Substitutions in a minibinder against a bacterial acylphosphatase

The target is a bacterial acylphosphatase with the sequence: MSLVRAHFLVKGFVQGVGFRYFVLRQAAALQLNGWVRNRYNGSVEGVVEGPEAEVKEFLDRCRRGPAWAEVKEVKVQYEEPRGETTFRIRSSV

The starting design is a 77-residue, three-helix minibinder: QSLEERKRKAMEEIRREMERKRKFFMRKKKEDGMGAKGKEATADFIENQQEAQKEVEAIAAGDEDALKAQEKAAAHQ

Predicted structure:
């Protein structure tokens, strides 16, 4: 089982609908580390790091999103793990 | 493009996006009501609107970093 890191970008009606808090809960439930933030272009961006199976499940949950979100796309790019030790919301950019 | 034009355009863009989100949020509230998920979405909506308003105020006050950040976002980079 290998540690992976995914950089993800969520597009759609995904801000102001509880998305970042949904992500915190999914990361906690799957015991994953990383961060999530709003971008000023309307997307939600983050990284998630952990065992591959759990990272893939996390991304599938993001594709569904919380109830009020309308997710149109989740773009994913895998990166070298960086040793994230927490999961948190970061400042918008 | 003058500095004042850049500021005006950036602020207008933020306000337009705030209104788009407000219309979407109000539609969801009307459709789904205020269960547990509605409460969380409402808190996030309020925070997001407050964040956007602070960004508008920073640009209006001459914060160059705020202006550049908005312009970068608008270019879809």
């Amino acid at each position: 089982m290998s540690l992976v890191r995914a950089h993800f970008l969520v597009k759609g009606f995904v801000q102001g609908v509880g998305f970042r808090y949904f992500v915190l809960r999914q990361a906690a439930a799957l015991q994953l580390n990383g961060w999530v933030r709003n971008r000023y272009n309307g997307s939600v961006e983050g990284v998630v790091e952990g065992p591959e199976a759990e990272v893939k499940e996390f991304l599938d949950r993001c594709r569904r999103g919380p109830a009020w979100a309308e997710v149109k796309e989740v773009k994913v790019q895998y990166e070298e793990p960086r040793g994230e030790t927490t999961f948190r919301i970061r400042s918008s950019v | 493009q003058s500095l004042e034009e850049r500021k005006r355009k950036a602020m207008e863009e933020i306000r337009r996006e705030m209104e788009r989100k407000r219309k979407f949020f109000m539609r969801k509230k009307k459709e789904d009501g205020m269960g547990a998920k509605g409460k969380e979405a409402t808190a996030d909506f309020i925070e997001n609107q407050q964040e956007a308003q602070k960004e508008v105020e920073a640009i209006a006050a001459g914060d160059e970093d705020a202006l550049k950040a908005q312009e970068k976002a608008a270019a879809h980079q």

The site centres on the target loop from Q15 to G18 and the helix that follows it, which presents R20, Y21 and R25. To one side lie the target's F13, W68 and E70, and to the other its R39, Y40, N41 and S92. In the starting design, binder helix 1 covers the first side, with F24 against target F13, V17 and E70, and with F25, K28, K29 and D32 around target W68. Helix 2 crosses the central loop, where its D44 hydrogen bonds to the target backbone, and helix 3 touches target Y40 through A73.

Nothing here has been measured in the lab: both the structures and the effects on binding are computed predictions. Each step makes one substitution in the template, meaning the best design so far, and is judged against it.

Step 1 is E51T, under which predicted binding is about the same. The glutamate, on binder helix 2, hydrogen bonds to target S92, whereas the shorter threonine only grazes target Y40. Binder E55 also loses its packing against Y40. Neither contact seems to be worth much in this background, and the starting design remains the template.

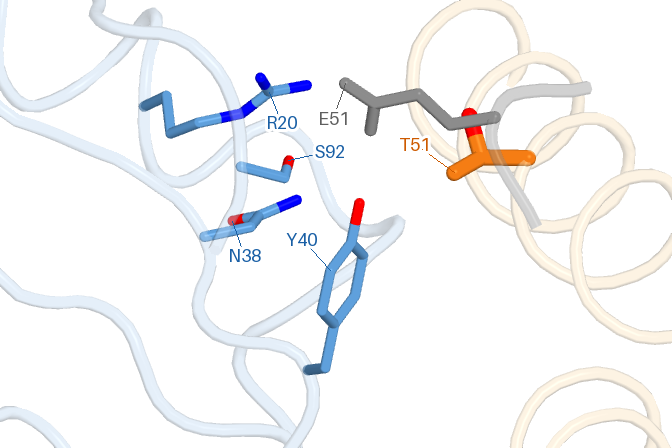
E51T is shown with target R20, N38, Y40 and S92, with the old side chain in gray, the new one in orange and the target's residues in blue. Only one of the repeated predictions is pictured each time, with dashes for its possible hydrogen bonds; the text counts only contacts that most of the models share.

Step 2 introduces E51S, which has no appreciable effect on modelled binding. Serine makes no lasting contact with the target, so the hydrogen bond to S92 goes, and binder E55 again comes off target Y40. Both small hydroxyl residues are thus tolerated here in the starting design, but neither offers an advantage, and E51 stays.

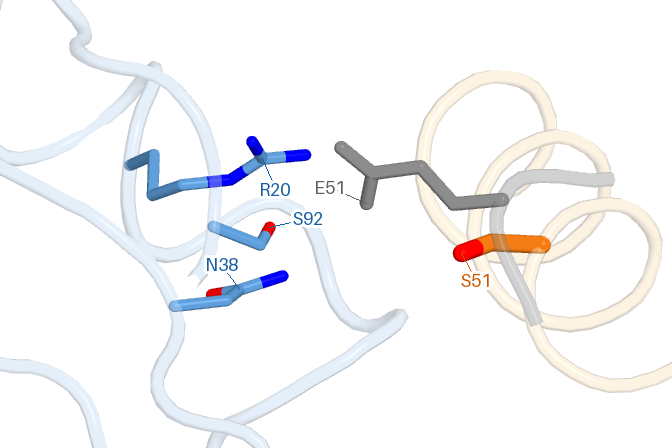
E51S is shown beside target R20, N38 and S92.

In step 3, swapping in A73S is predicted to leave an equally good binder. The alanine on helix 3 rests against target Y40, and serine keeps that contact while also reaching target N41. Its hydroxyl finds no hydrogen bond across the interface, which may be why the extra packing counts for so little. The template keeps its alanine.

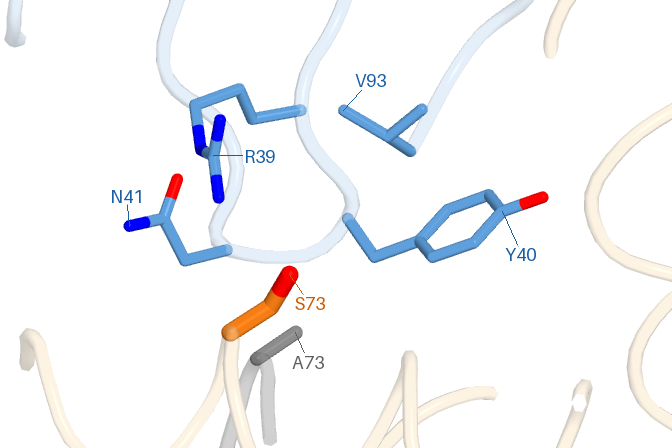
A73S is shown with target R39, Y40, N41 and V93.

For K28E, in step 4, the calculation suggests poorer binding. The lysine on helix 1 lies against target W68 and E70 and forms a salt bridge with the latter. Glutamate still touches the tryptophan but loses E70 altogether. The likely cost is the charge reversal, which puts an acid where a base had been pairing with the target's carboxylate. K28 is retained.

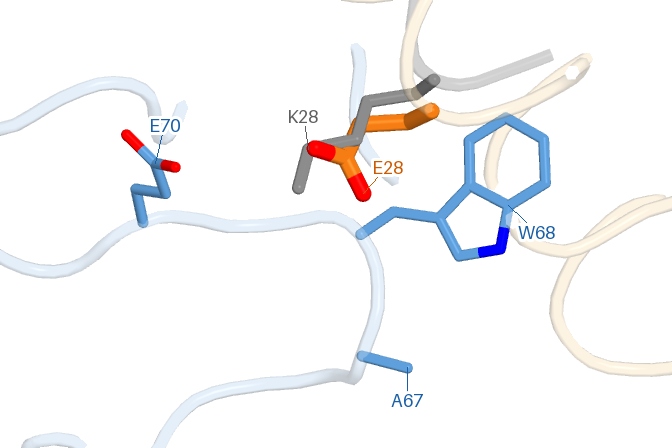
K28E is shown with target A67, W68 and E70.

Step 5 makes R20K in the binder, and the predicted interaction is essentially unaffected. This helix 1 arginine leans on target F13, while the lysine has no consistent partner. Binder F24 also covers F13, so the arginine's contribution may be largely dispensable. The template is unchanged.

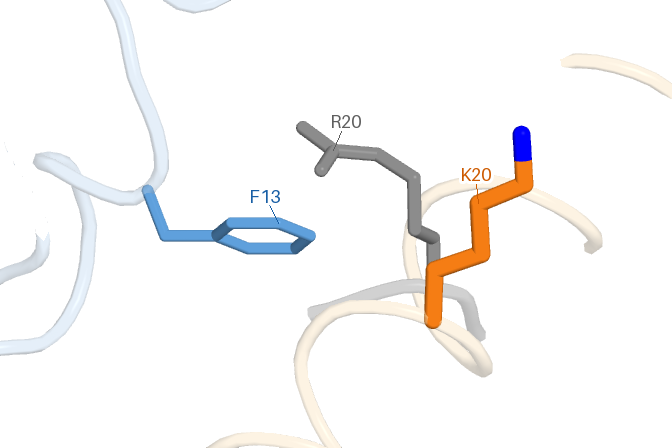
The binder's R20K substitution is shown next to target F13.

Step 6, H76E, is expected to leave the binder holding the target more tightly. The histidine near the end of helix 3 makes no sustained contact, but glutamate hydrogen bonds to target N41. A carboxylate is a good acceptor for an asparagine amide, and the nearby target R39 may make a negative charge welcome too. An idle position joins the interface, and the H76E variant becomes the template.

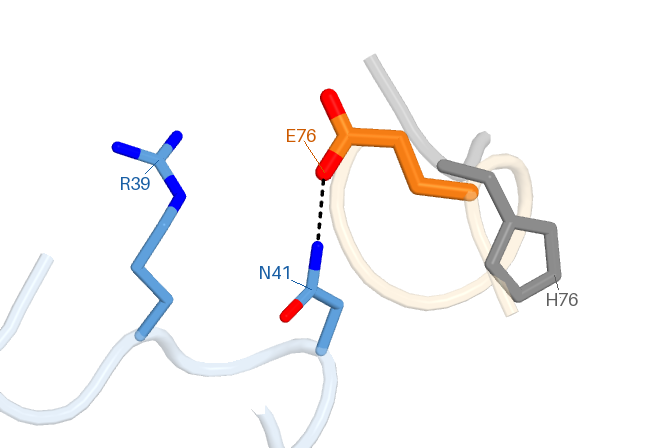
H76E is shown with target R39 and N41.

Under E76Q, in step 7, predicted binding is worse. Glutamine only brushes target R39 and N41, and the hydrogen bond to N41 is lost. Because it has almost the size and shape of glutamate, the comparison points to the charged carboxylate as the useful feature. E76 stays.

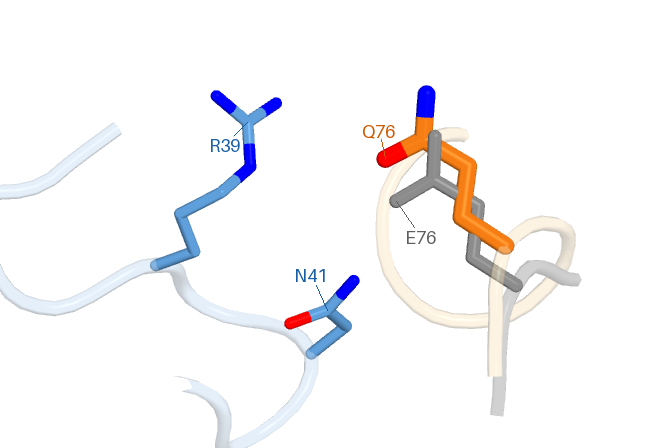
E76Q is shown beside target R39 and N41.

When E76F is introduced in step 8, it greatly impairs modelled binding. The hydrogen bond to target N41 disappears and the ring settles against target L9, while the neighbouring binder residue Q77 loses its own packing on N41. A hydrophobic contact is apparently no replacement for the polar one that holds the end of helix 3 to this loop. The template keeps glutamate.

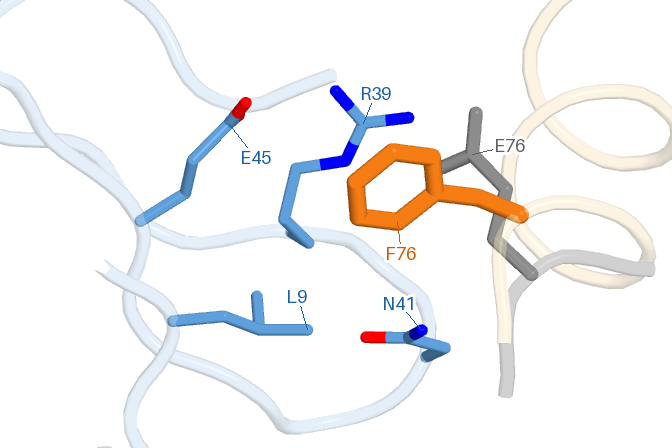
E76F is shown with target L9, R39, N41 and E45, with the old binder superimposed on the new pose.

Swapping in G38S at step 9 gives a stronger predicted binder. The glycine, early in helix 2, hardly reaches target W68, whereas serine packs against it. Further away, binder E76 gains packing on target N41, while binder K21 and E55 lose theirs on target Q15 and Y40, respectively. A small side chain plausibly fills a gap beside the tryptophan, and replacing a flexible glycine may also steady the helix. The template now carries both G38S and H76E.

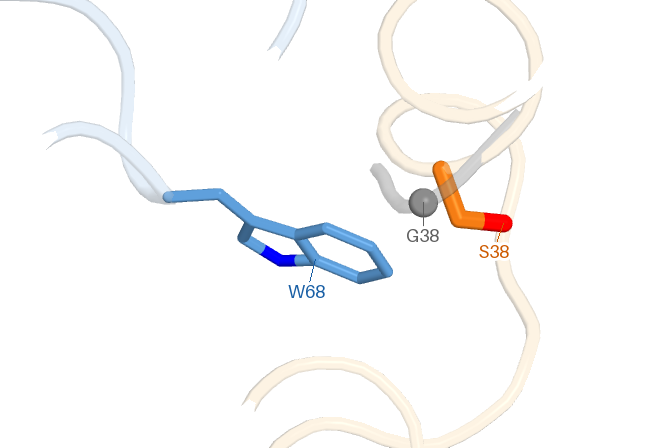
G38S is shown next to target W68.

Step 10 tries E51S on this template, and the calculation points to poorer binding. As in step 2, serine gives up the hydrogen bond to target S92 and finds nothing in its place. The local contacts do not explain why that loss should matter now. A substitution that is neutral in one background need not stay neutral once other positions change. E51 is kept.

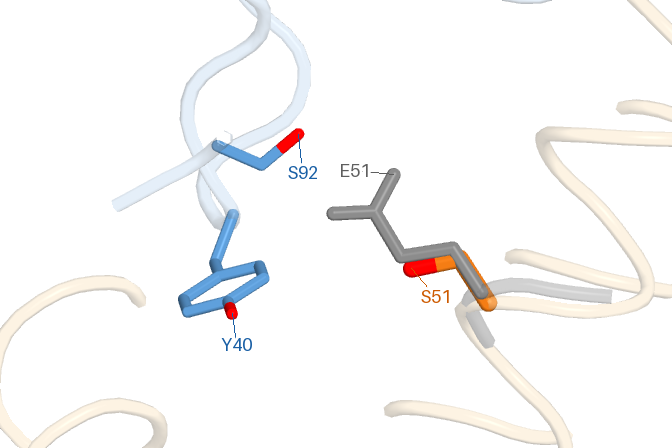
E51S is shown with target Y40 and S92.

With F24I in step 11, the predicted interaction suffers badly. The phenylalanine on helix 1 spans target F13, V17 and E70, but isoleucine reaches only F13. The binder also loses the salt bridge from R27 to target E70, and the packing of K29 on target W68 and of E76 on target N41. A new salt bridge from binder E51 to target R20, with E55 back on target Y40, does not compensate. The broad aromatic ring seems to seat helix 1 in a way that a shorter, branched side chain cannot, and F24 stays.

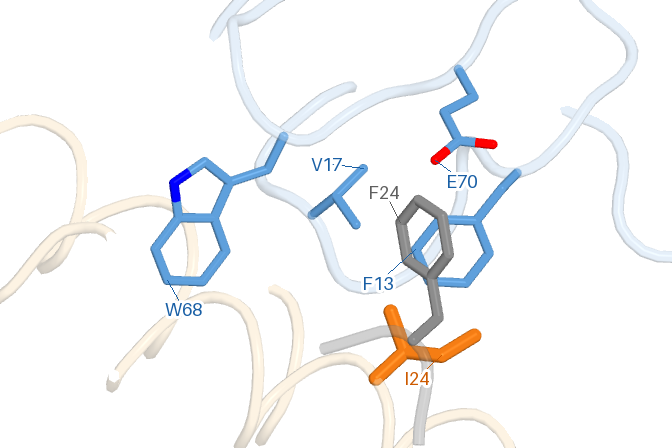
F24I is shown among target F13, V17, W68 and E70.

Step 12, G33I, is expected to leave the binder holding the target far less tightly. The glycine sits in the loop between helices 1 and 2 and only skims target W68, and isoleucine makes no stable contact, so the contacts do not account for so large an effect. Glycine can adopt backbone angles that a beta-branched residue resists, and the turn may need that freedom to position the two helices. The glycine is retained.

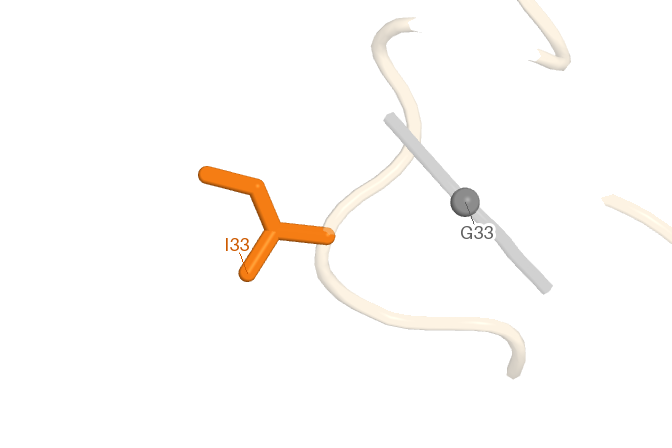
G33I is shown with the old binder superimposed on the new pose and no target residue near enough to draw.

Under D44A, in step 13, computed binding is far worse. The aspartate on helix 2 hydrogen bonds to the backbone of target G16, V17 and G18, lies against G16, G18 and Y21, and forms a salt bridge with target R20. Alanine manages only packing on G16 and V17. Binder K29, E40 and A41 also lose their packing on target W68, Y21 and V17, respectively. Gains elsewhere do not make up for this: binder K21 and E55 return to target Q15 and Y40, and binder A73 makes a backbone hydrogen bond with target N41.

Backbone amides at the start of a helix, with an arginine alongside, make a classic site for an anion. The aspartate appears to fill such a site, which a methyl group has no means of satisfying. D44 remains in the template.

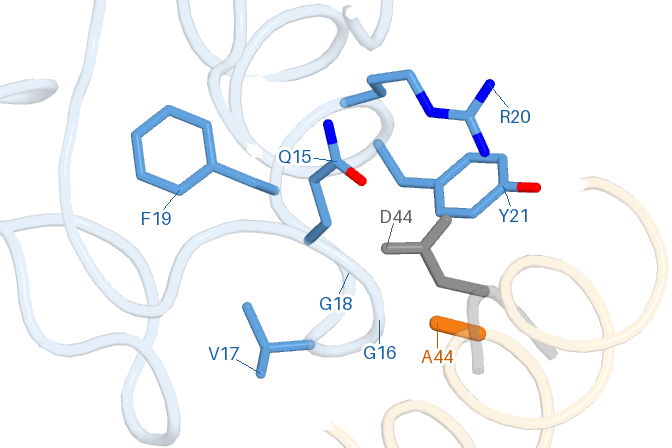
D44A is shown with target Q15, G16, V17, G18, F19, R20 and Y21.

Introducing E40T in step 14 impairs predicted binding. One helical turn before D44, this glutamate rests on target Y21 and pairs with target R25. Threonine keeps the tyrosine contact but has neither the charge nor the reach for the salt bridge. That loss probably explains the result, even though binder E55 regains target Y40 and binder E76 picks up a salt bridge with target R39. E40 stays.

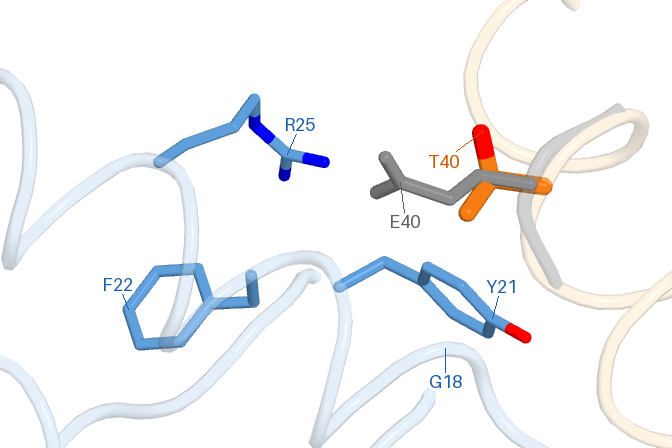
E40T is shown with target G18, Y21, F22 and R25.

In step 15, swapping in E51P leaves a much weaker predicted binder. The template's glutamate hydrogen bonds to target S92, but the proline variant cannot be placed on the target with confidence, so its contacts cannot be interpreted. Proline lacks the amide hydrogen that a helix needs, and disruption of helix 2 would be a reasonable explanation for why it fares so much worse than serine. The template is unchanged.

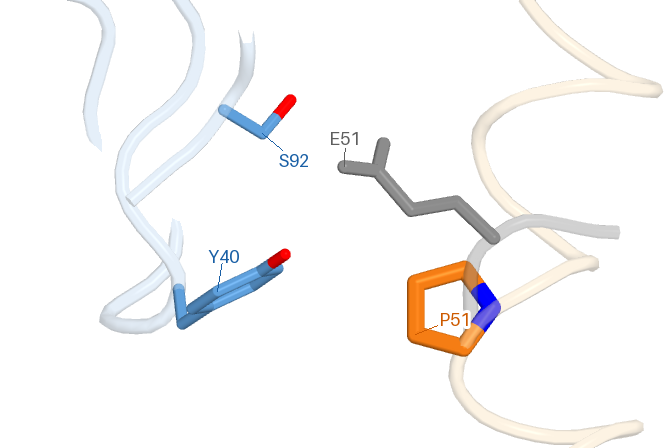
E51P is shown beside target Y40 and S92.

Modelling E55H in step 16 suggests roughly unchanged binding. The glutamate, late in helix 2, makes only glancing contact with target Y40 in this template, and histidine packs against that ring. Elsewhere, binder K21 regains packing on target Q15, and binder K72 no longer sits close to the like charge of target R39. Binder E76 trades its hydrogen bond and packing with target N41 for a salt bridge with R39. These shifts may simply cancel, and the histidine is not carried forward.

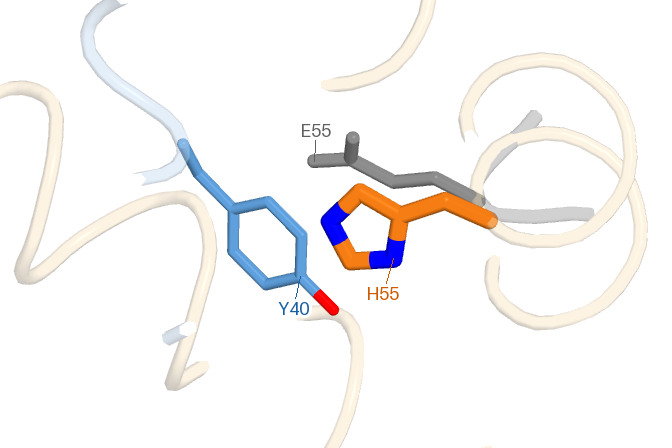
E55H is shown next to target Y40.

With E47G in step 17, the computed interaction suffers. This helix 2 glutamate forms a salt bridge with target R20 and a hydrogen bond with target Y21, and glycine supplies neither. On binder helix 3, A73 and E76 lose their packing on target N41, although K72 is also relieved of its closeness to target R39. The missing polar contacts are the likely cause, perhaps compounded by a flexible residue in mid-helix. E47 is kept.

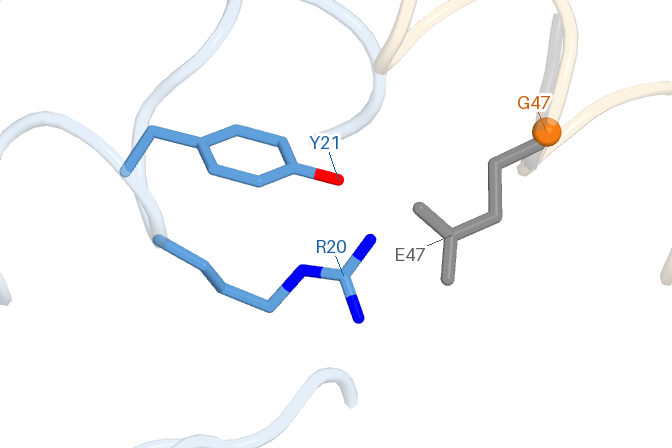
E47G is shown with target R20 and Y21.

Step 18, E55R, is predicted to make the binder hold the target more tightly. Where glutamate scarcely meets target Y40, arginine packs against it, with no other change in contacts. Its long chain and flat, positively charged guanidinium group are well suited to an aromatic ring. Histidine also reaches Y40 without a net gain, so the advantage may lie in arginine's chemistry, or in making the contact while leaving helix 3 undisturbed. E55R joins G38S and H76E in the template.

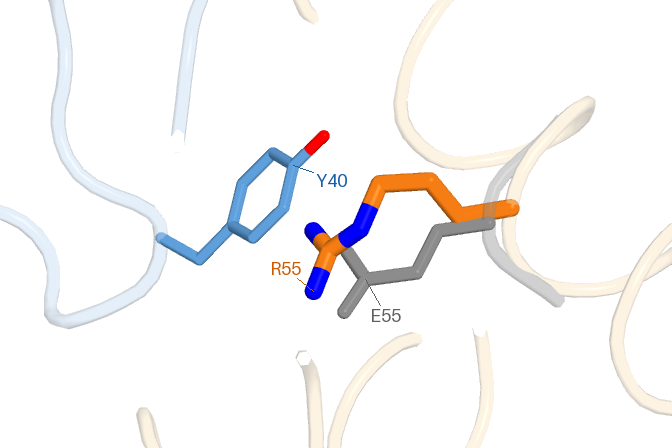
E55R is shown beside target Y40.

Under K29L, in step 19, predicted binding is about the same. Lysine and leucine both lie against target W68 from helix 1, which suggests that the contact uses the lysine's aliphatic stem and has little need of its charge. With nothing gained, the template keeps K29.

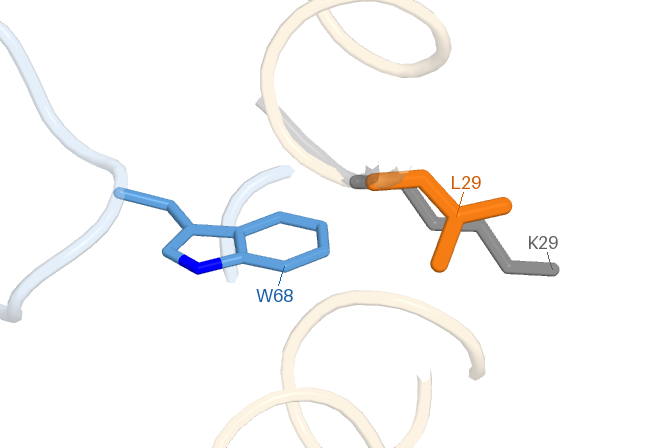
K29L is shown next to target W68.

The best design of the series is the template from step 18, carrying G38S, E55R and H76E. It ranks far above the starting design in predicted binding, and its interface is modelled with confidence.

Its sequence is: QSLEERKRKAMEEIRREMERKRKFFMRKKKEDGMGAKSKEATADFIENQQEAQKRVEAIAAGDEDALKAQEKAAAEQ

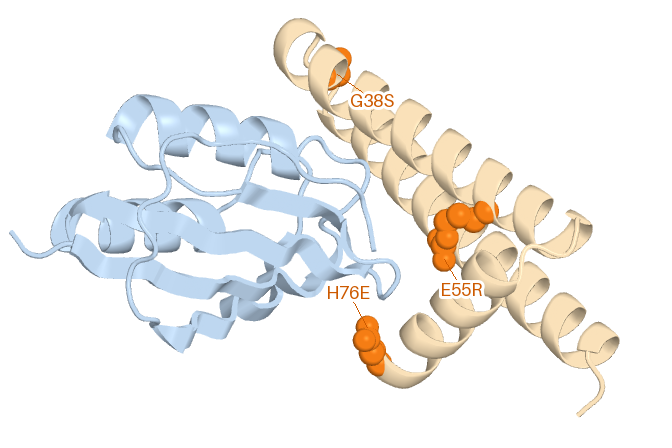
The whole final complex is shown with the target in pale blue, the binder in pale orange and the side chains that differ from the start as orange spheres.

For this target, the predictions favor a binder that lays an acidic helix face across the central loop and the helix after it. Binder D44 matters most among these acids, meeting the backbone of target G16 to G18 and the charge of target R20. E40 and E47 flank it, pairing with target R25 and R20 and both touching Y21. On helix 1, the predictions favor the aromatic F24 across target F13, V17 and E70, and a positive residue at position 28 opposite E70. Around target W68, serine is preferred to glycine at binder position 38, while lysine and leucine serve equally at 29.

On the other side of the site, the preferred binder residues are arginine at 55, against target Y40, and glutamate at 76, which in the final model engages both target N41 and R39. Glutamate is the safest choice at binder position 51, where tolerance of serine depends on the background. Binder positions 20 and 73 accept conservative changes, at least in the starting design. The changes to avoid are removing the carboxylates at 40, 44, 47 or 76, reversing the charge at 28, and trading the ring at 24 for a smaller branched side chain. The predictions also favor leaving the backbone undisturbed, with glycine in the turn at 33 and no proline within helix 2.